Mutating a minibinder against small nuclear ribonucleoprotein Sm D2

The target was eukaryotic Sm D2, or possibly one domain of it: MSELIDRPRSELTELELKTLEEYEFNHGPMSILNNAVKNDSPIIISCRNNHKLIGKVRAFDRHCNLVLENVKELWTEDIKNNKGKKIKSISKERFISKMFLRGDSVIIILKA

The starting design was a 92-residue minibinder: SSLSERERRFRYALVEVVSPEEYPAYLVAVKLAEKGKLSAENVRKRLKEEGIKVSEKTLDNKIFGAQRYREMSEEDRKQVIDLLEEVIKKQQ

The predicted pose of the binder on its target:
Amino acid sequence: MSELIDRPRSELTELELKTLEEYEFNHGPMSILNNAVKNDSPIIISCRNNHKLIGKVRAFDRHCNLVLENVKELWTEDIKNNKGKKIKSISKERFISKMFLRGDSVIIILKA
Amino acid sequence: SSLSERERRFRYALVEVVSPEEYPAYLVAVKLAEKGKLSAENVRKRLKEEGIKVSEKTLDNKIFGAQRYREMSEEDRKQVIDLLEEVIKKQQ
């Protein structure tokens, strides 16, 4: 298996490429998500638009589209004066029992 | 490793999943990228200065191979830095 990782892709058969892709799925970053699904473990997701999600992954795909459950969504909103200067930040949160998150909205995932 | 560009993007660019033991090293890399000083030499130097231990495999595969933190907007990068600092503090 490790020998396939080091070989040029042009030298691999179609079967070898599928084997390598499955190995990388099981031992790369996606393996962490797979383990989180199996262990019912929470993850922390930083999303575009300055939102954070904390929840459980029920399902995911190779594009990092996620089905999440028991999600706490966290963000802040700034209140500004007439000159556009920040006066105050308000922390907000909401609970979402189940949601779909497009992979292109994900900045980074942290394993809690 | 001589991964295809598609496979490399699949491993690093689409999903950057960081484990707690990797938080400090990843934060170093993101901060150096913010300052325009990201390089393997600078990352390794800063990790040594701060006493942060990380395997060479993690450095090559997750820190140096990842493109997302290099391509982040300044606002997204700040959000990632803030989040990593928060979770690291909670570990202490």

Binder loop residues 15 to 18 ran alongside a target strand, making backbone hydrogen bonds with its Ile109 and Lys111. The binder's second and fifth helices covered the same strand's hydrophobic Ile107, Ile108 and Leu110, while target Arg48, Asn50 and Lys52 formed a polar border. Nothing was measured at the bench: all structures were predicted, and each effect was judged from the computed interface.

The first mutant combined Tyr23Arg and Gln79Trp, and was a far poorer predicted binder than the start. Tyr23, in the binder's second helix, had rested on target Leu110 and hydrogen-bonded to the Lys111 backbone. Gln79, in the fifth, had bonded to the backbone of target Asn50. The mutant could not be placed reliably. Either a charge beside the hydrophobic strand or a bulky ring at the polar border could have been responsible.

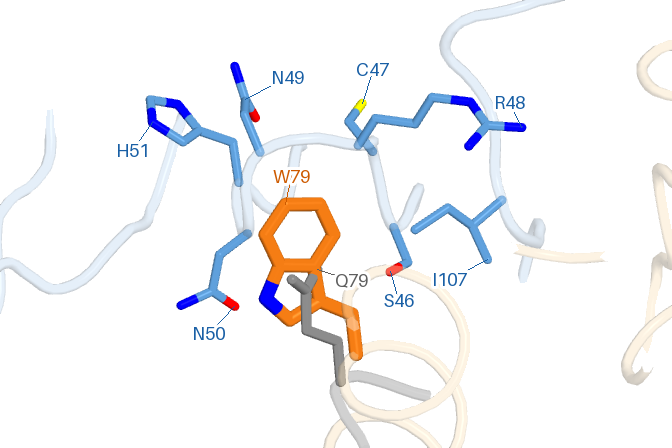
Gln79Trp overlaid on the earlier pose near target Arg48 and Asn50, with the old side chain gray, the new one orange and target residues blue. In every panel, a dashed line is a polar contact in that particular model; only those that persist from model to model count as bonds in the text.

Arg6Lys with Val18Lys sent computed binding sharply down. Binder Arg6 had no steady contact, whereas Val18 had paired with the target backbone and lain against Ile108 and Leu110. No dependable pose emerged. A charge among those nonpolar residues seemed the likelier cause, though neither mutation was tested alone.

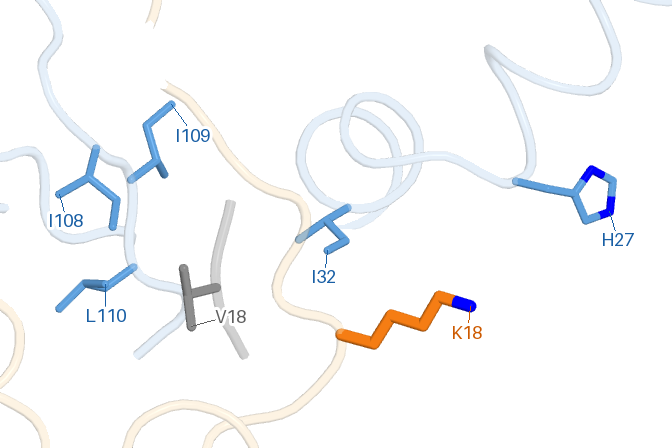
Val18Lys overlaid on the earlier pose near target Ile108, Ile109 and Leu110.

Asp76Gln plus Gln79Glu was predicted to impair binding. In the fifth helix, binder Asp76 had formed a salt bridge with target Arg48 and touched Ile107. The pair moved the negative charge about one helical turn and left the pose uncertain, suggesting that the charge's location mattered.

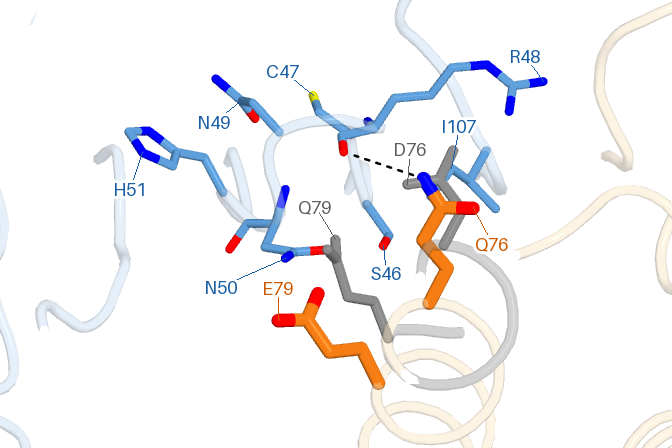
Asp76Gln and Gln79Glu near target Arg48, Asn50 and Ile107.

Asp76Leu alone was expected to give a weaker binder, and its placement was unreliable. Leucine could in principle suit target Ile107, but it offered no charge to pair with Arg48.

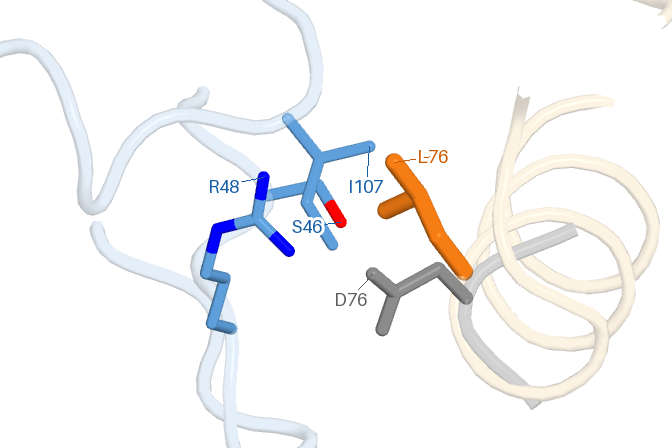
Asp76Leu overlaid on the earlier pose near target Ser46, Arg48 and Ile107.

With Lys35Glu and Lys53Glu, computed binding went up, and this became the best design so far. Neither position, in the second helix and a loop respectively, steadily touched the target before or after. The pose shifted, however, bringing binder Val15 against target Ile108 and binder Gln79 against target Ile107. The charge reversals presumably acted indirectly, and their contributions could not be separated.

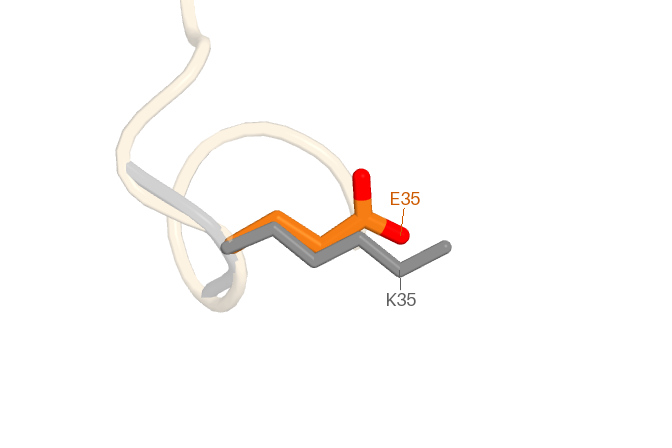
Lys35Glu, with the old binder overlaid on the new pose and no target residue near enough to draw.

Adding Arg9Lys and Val15Leu was predicted to be very damaging. Binder Arg9 had only grazed the target, but Val15 had nestled among target Cys64, Val106, Ile108 and Ile109. No convincing complex was found, perhaps because the longer leucine crowded the loop away from the strand.

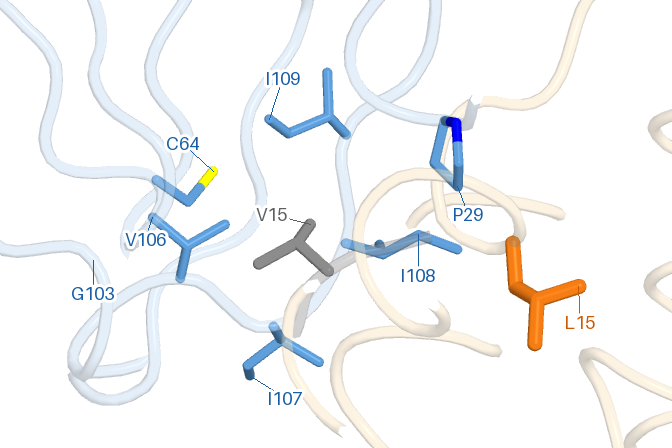
Val15Leu overlaid on the earlier pose near target Cys64, Val106, Ile108 and Ile109.

Val17Met with Asp76Phe made a much poorer predicted binder. Binder Val17 had fitted against target Ile32 and Ile109, where methionine would need more room, and phenylalanine could not keep the salt bridge to target Arg48. Either could explain the lack of a settled pose.

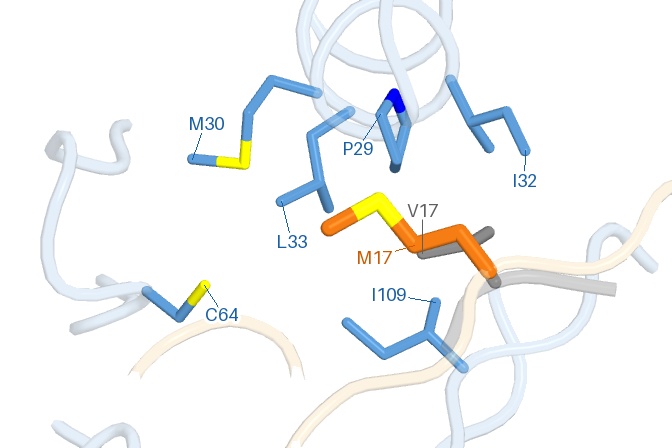
Val17Met near target Pro29, Ile32 and Ile109.

Ile52Val was predicted to be tolerated, leaving binding about the same, and was not kept. Neither side chain at this binder loop position held a target contact. Binder Gln79 lost its contact with target Ile107, apparently at little cost.

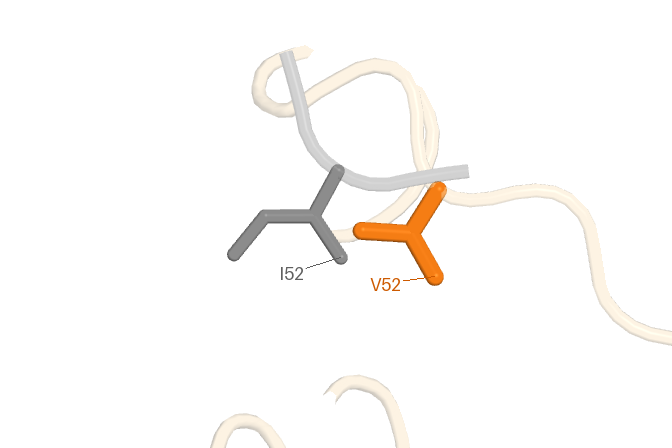
Ile52Val, with no target residue near enough to draw.

Val17Leu was predicted to impair binding severely. Valine's contacts with target Ile32 and Ile109 gave way to an uncertain pose. This single mutation showed that hydrophobicity alone was insufficient here. Valine is smaller than leucine and branches at its beta carbon, which favors an extended backbone, and both features plausibly suited a segment paired with a strand.

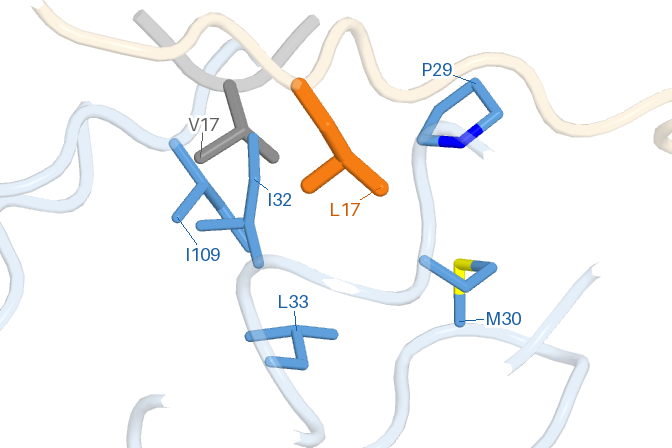
Val17Leu near target Ile32, Leu33 and Ile109.

The mutant carrying Val17Trp and Tyr23Leu was expected to be a far weaker binder, and had no trustworthy placement. Tryptophan probably overfilled valine's space beside target Ile32 and Ile109, while leucine lacked the hydroxyl that let tyrosine bond to the backbone of target Lys111.

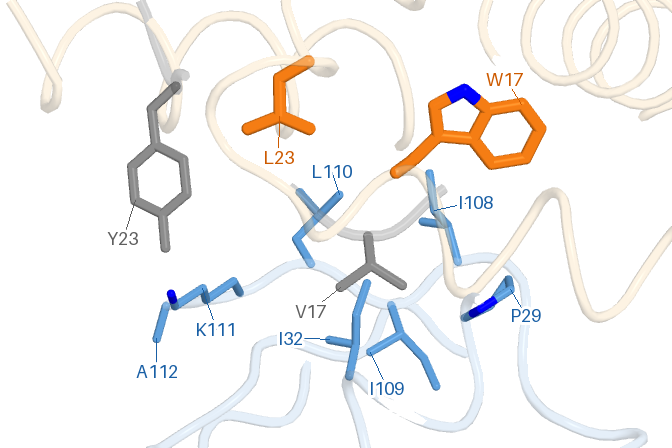
Val17Trp and Tyr23Leu near target Ile32, Ile109, Leu110 and Lys111.

Leu83Glu was predicted to improve binding and joined the best design so far. In the fifth helix, leucine had touched target Ile44, Ser46, Lys52 and Leu110. Glutamate kept only Lys52, but formed a salt bridge with it. As the pose shifted, binder Lys57 met target His27 and binder Gln79 hydrogen-bonded to target Ser46. These gains seemingly outweighed the loss of some hydrophobic contacts, including ones from binder Ala13, Val15 and Leu84.

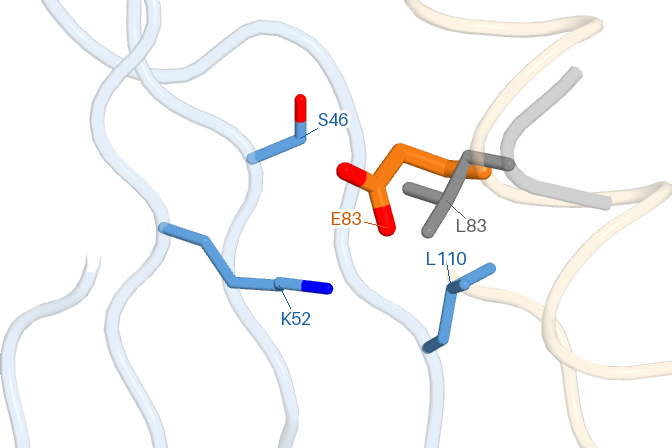
Leu83Glu near target Ser46, Lys52 and Leu110, with the old binder overlaid on the new pose.

When Asp76Leu was tried in this new background, computed binding fell steeply. Aspartate had still been paired with target Arg48, and without it the binder could not be positioned with confidence. The new salt bridge to target Lys52 was apparently no substitute.

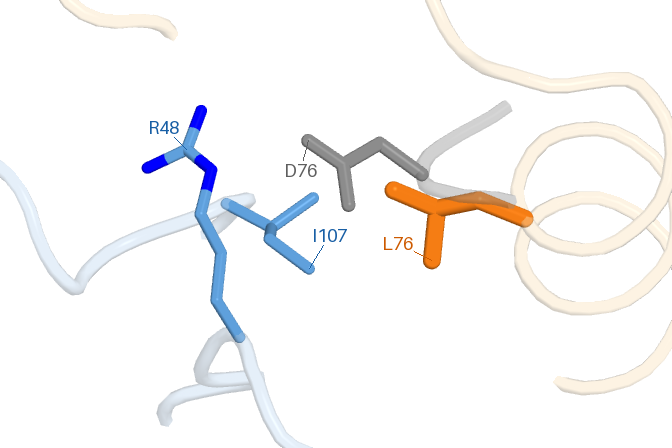
Asp76Leu overlaid on the earlier pose near target Arg48 and Ile107.

Asp76Tyr was also a far poorer predicted binder. An aromatic ring can stack against arginine, but no credible arrangement replaced aspartate's contacts with target Arg48 and Ile107. The position seemed to need a small, negatively charged side chain.

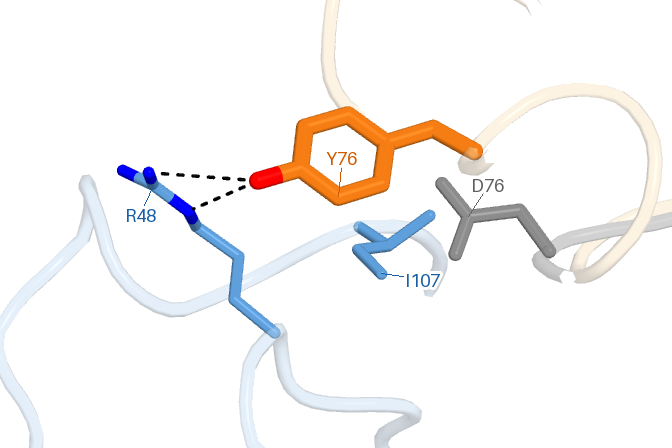
Asp76Tyr near target Arg48 and Ile107.

Together, Arg8Lys and Val15Leu were predicted to be highly damaging. Binder Arg8 had no lasting target contact, while Val15 had leaned on target Cys64 and Val106. Val15Leu had now accompanied an unresolved pose with two different conservative partners, which cast suspicion on the leucine without isolating it.

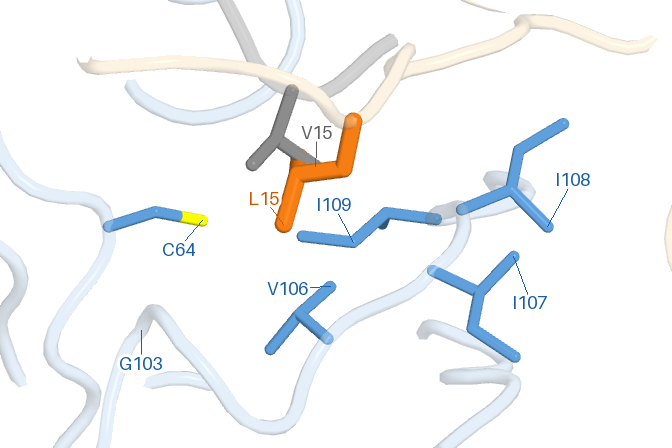
Val15Leu overlaid on the earlier pose near target Cys64, Gly103 and Val106.

Lys57Gln with Glu83Leu was predicted to be advantageous, and both were carried forward. In the fourth helix, Gln57 only brushed target His27, where lysine had rested. The restored Leu83 traded the salt bridge for contacts with target Ile44 and Leu110, and binder Val15 regained target Ile108. This design differed from the one preceding Leu83Glu only by Lys57Gln, so glutamine appeared helpful alongside Leu83, although its own contacts did not explain why.

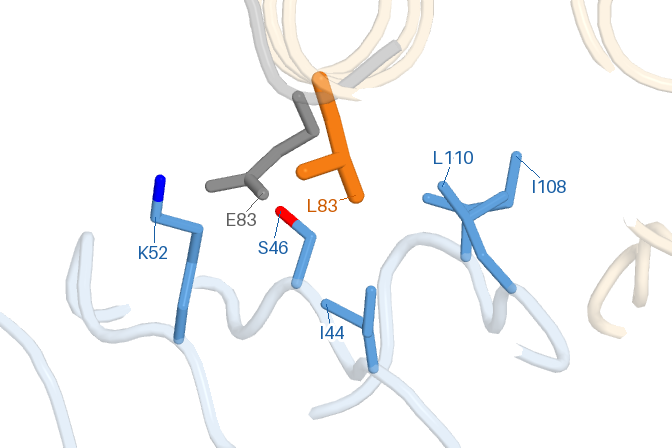
Glu83Leu near target Ile44, Lys52 and Leu110.

Glu7Gln left computed binding essentially unchanged and was not retained. This position in the binder's first helix had no steady target contact with or without its charge.

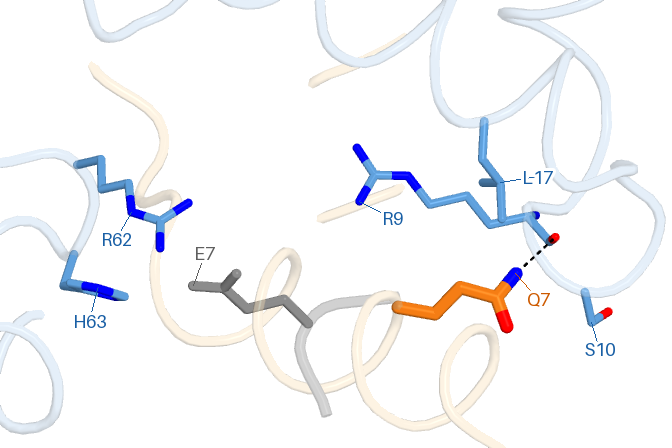
Glu7Gln with target Arg9, Arg62 and His63.

Tyr12Glu with Glu16Met was expected to give a much weaker binder. In the binder loop, Tyr12 had lain against target Arg9, and glutamate lost that contact despite its complementary charge. Met16 kept the backbone bond to target Ile109 and added contacts with Cys64 and Val106, but the pose shifted and binder Val15 parted from target Ile109. Losing the ring or disturbing the loop may have cost more than the new contacts supplied.

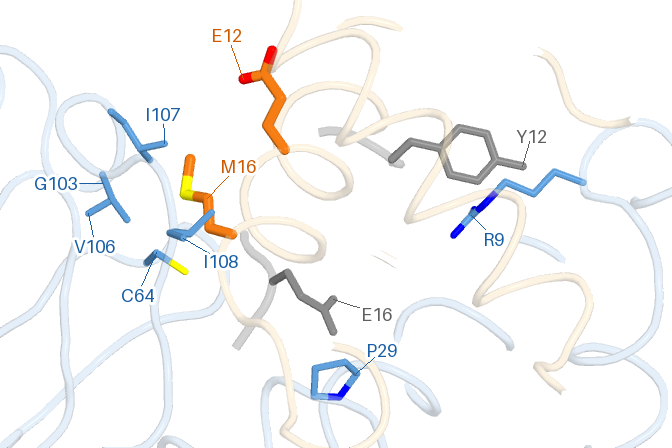
Tyr12Glu and Glu16Met near target Arg9, Cys64 and Val106.

The best design overall carried Lys35Glu, Lys53Glu and Lys57Gln, and was a far better predicted binder than the start, with a confidently modelled interface: SSLSERERRFRYALVEVVSPEEYPAYLVAVKLAEEGKLSAENVRKRLKEEGIEVSEQTLDNKIFGAQRYREMSEEDRKQVIDLLEEVIKKQQ

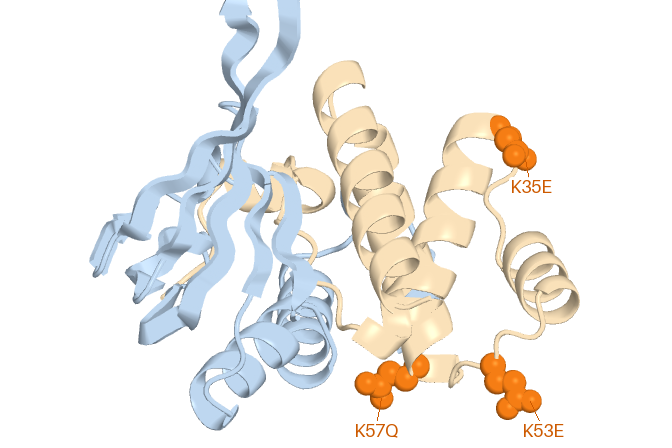
The final complex, with the target pale blue, the binder pale orange and side chains that differ from the start as orange spheres.

The predictions favored a binder that paired the backbone of residues 16 and 18 with target Ile109 and Lys111 and kept compact valines at 15, 17 and 18. The evidence was clearest at 17, where even leucine was very damaging to computed binding. Around this loop, binder Tyr23, Tyr26, Met72, Val80 and Val87 covered the hydrophobic strand and Tyr12 met target Arg9, though none was mutated alone.

At the border, the predictions favored binder Asp76 opposite target Arg48. Position 83 could use either leucine against target Ile44 and Leu110 or glutamate against target Lys52, and the final design had both kinds of contact, with binder Glu86 supplying the salt bridge. The mutations that lasted all lay at or beyond the edge of the interface. What the predictions argued against was adding bulk or charge at the loop valines, or removing the acid at 76.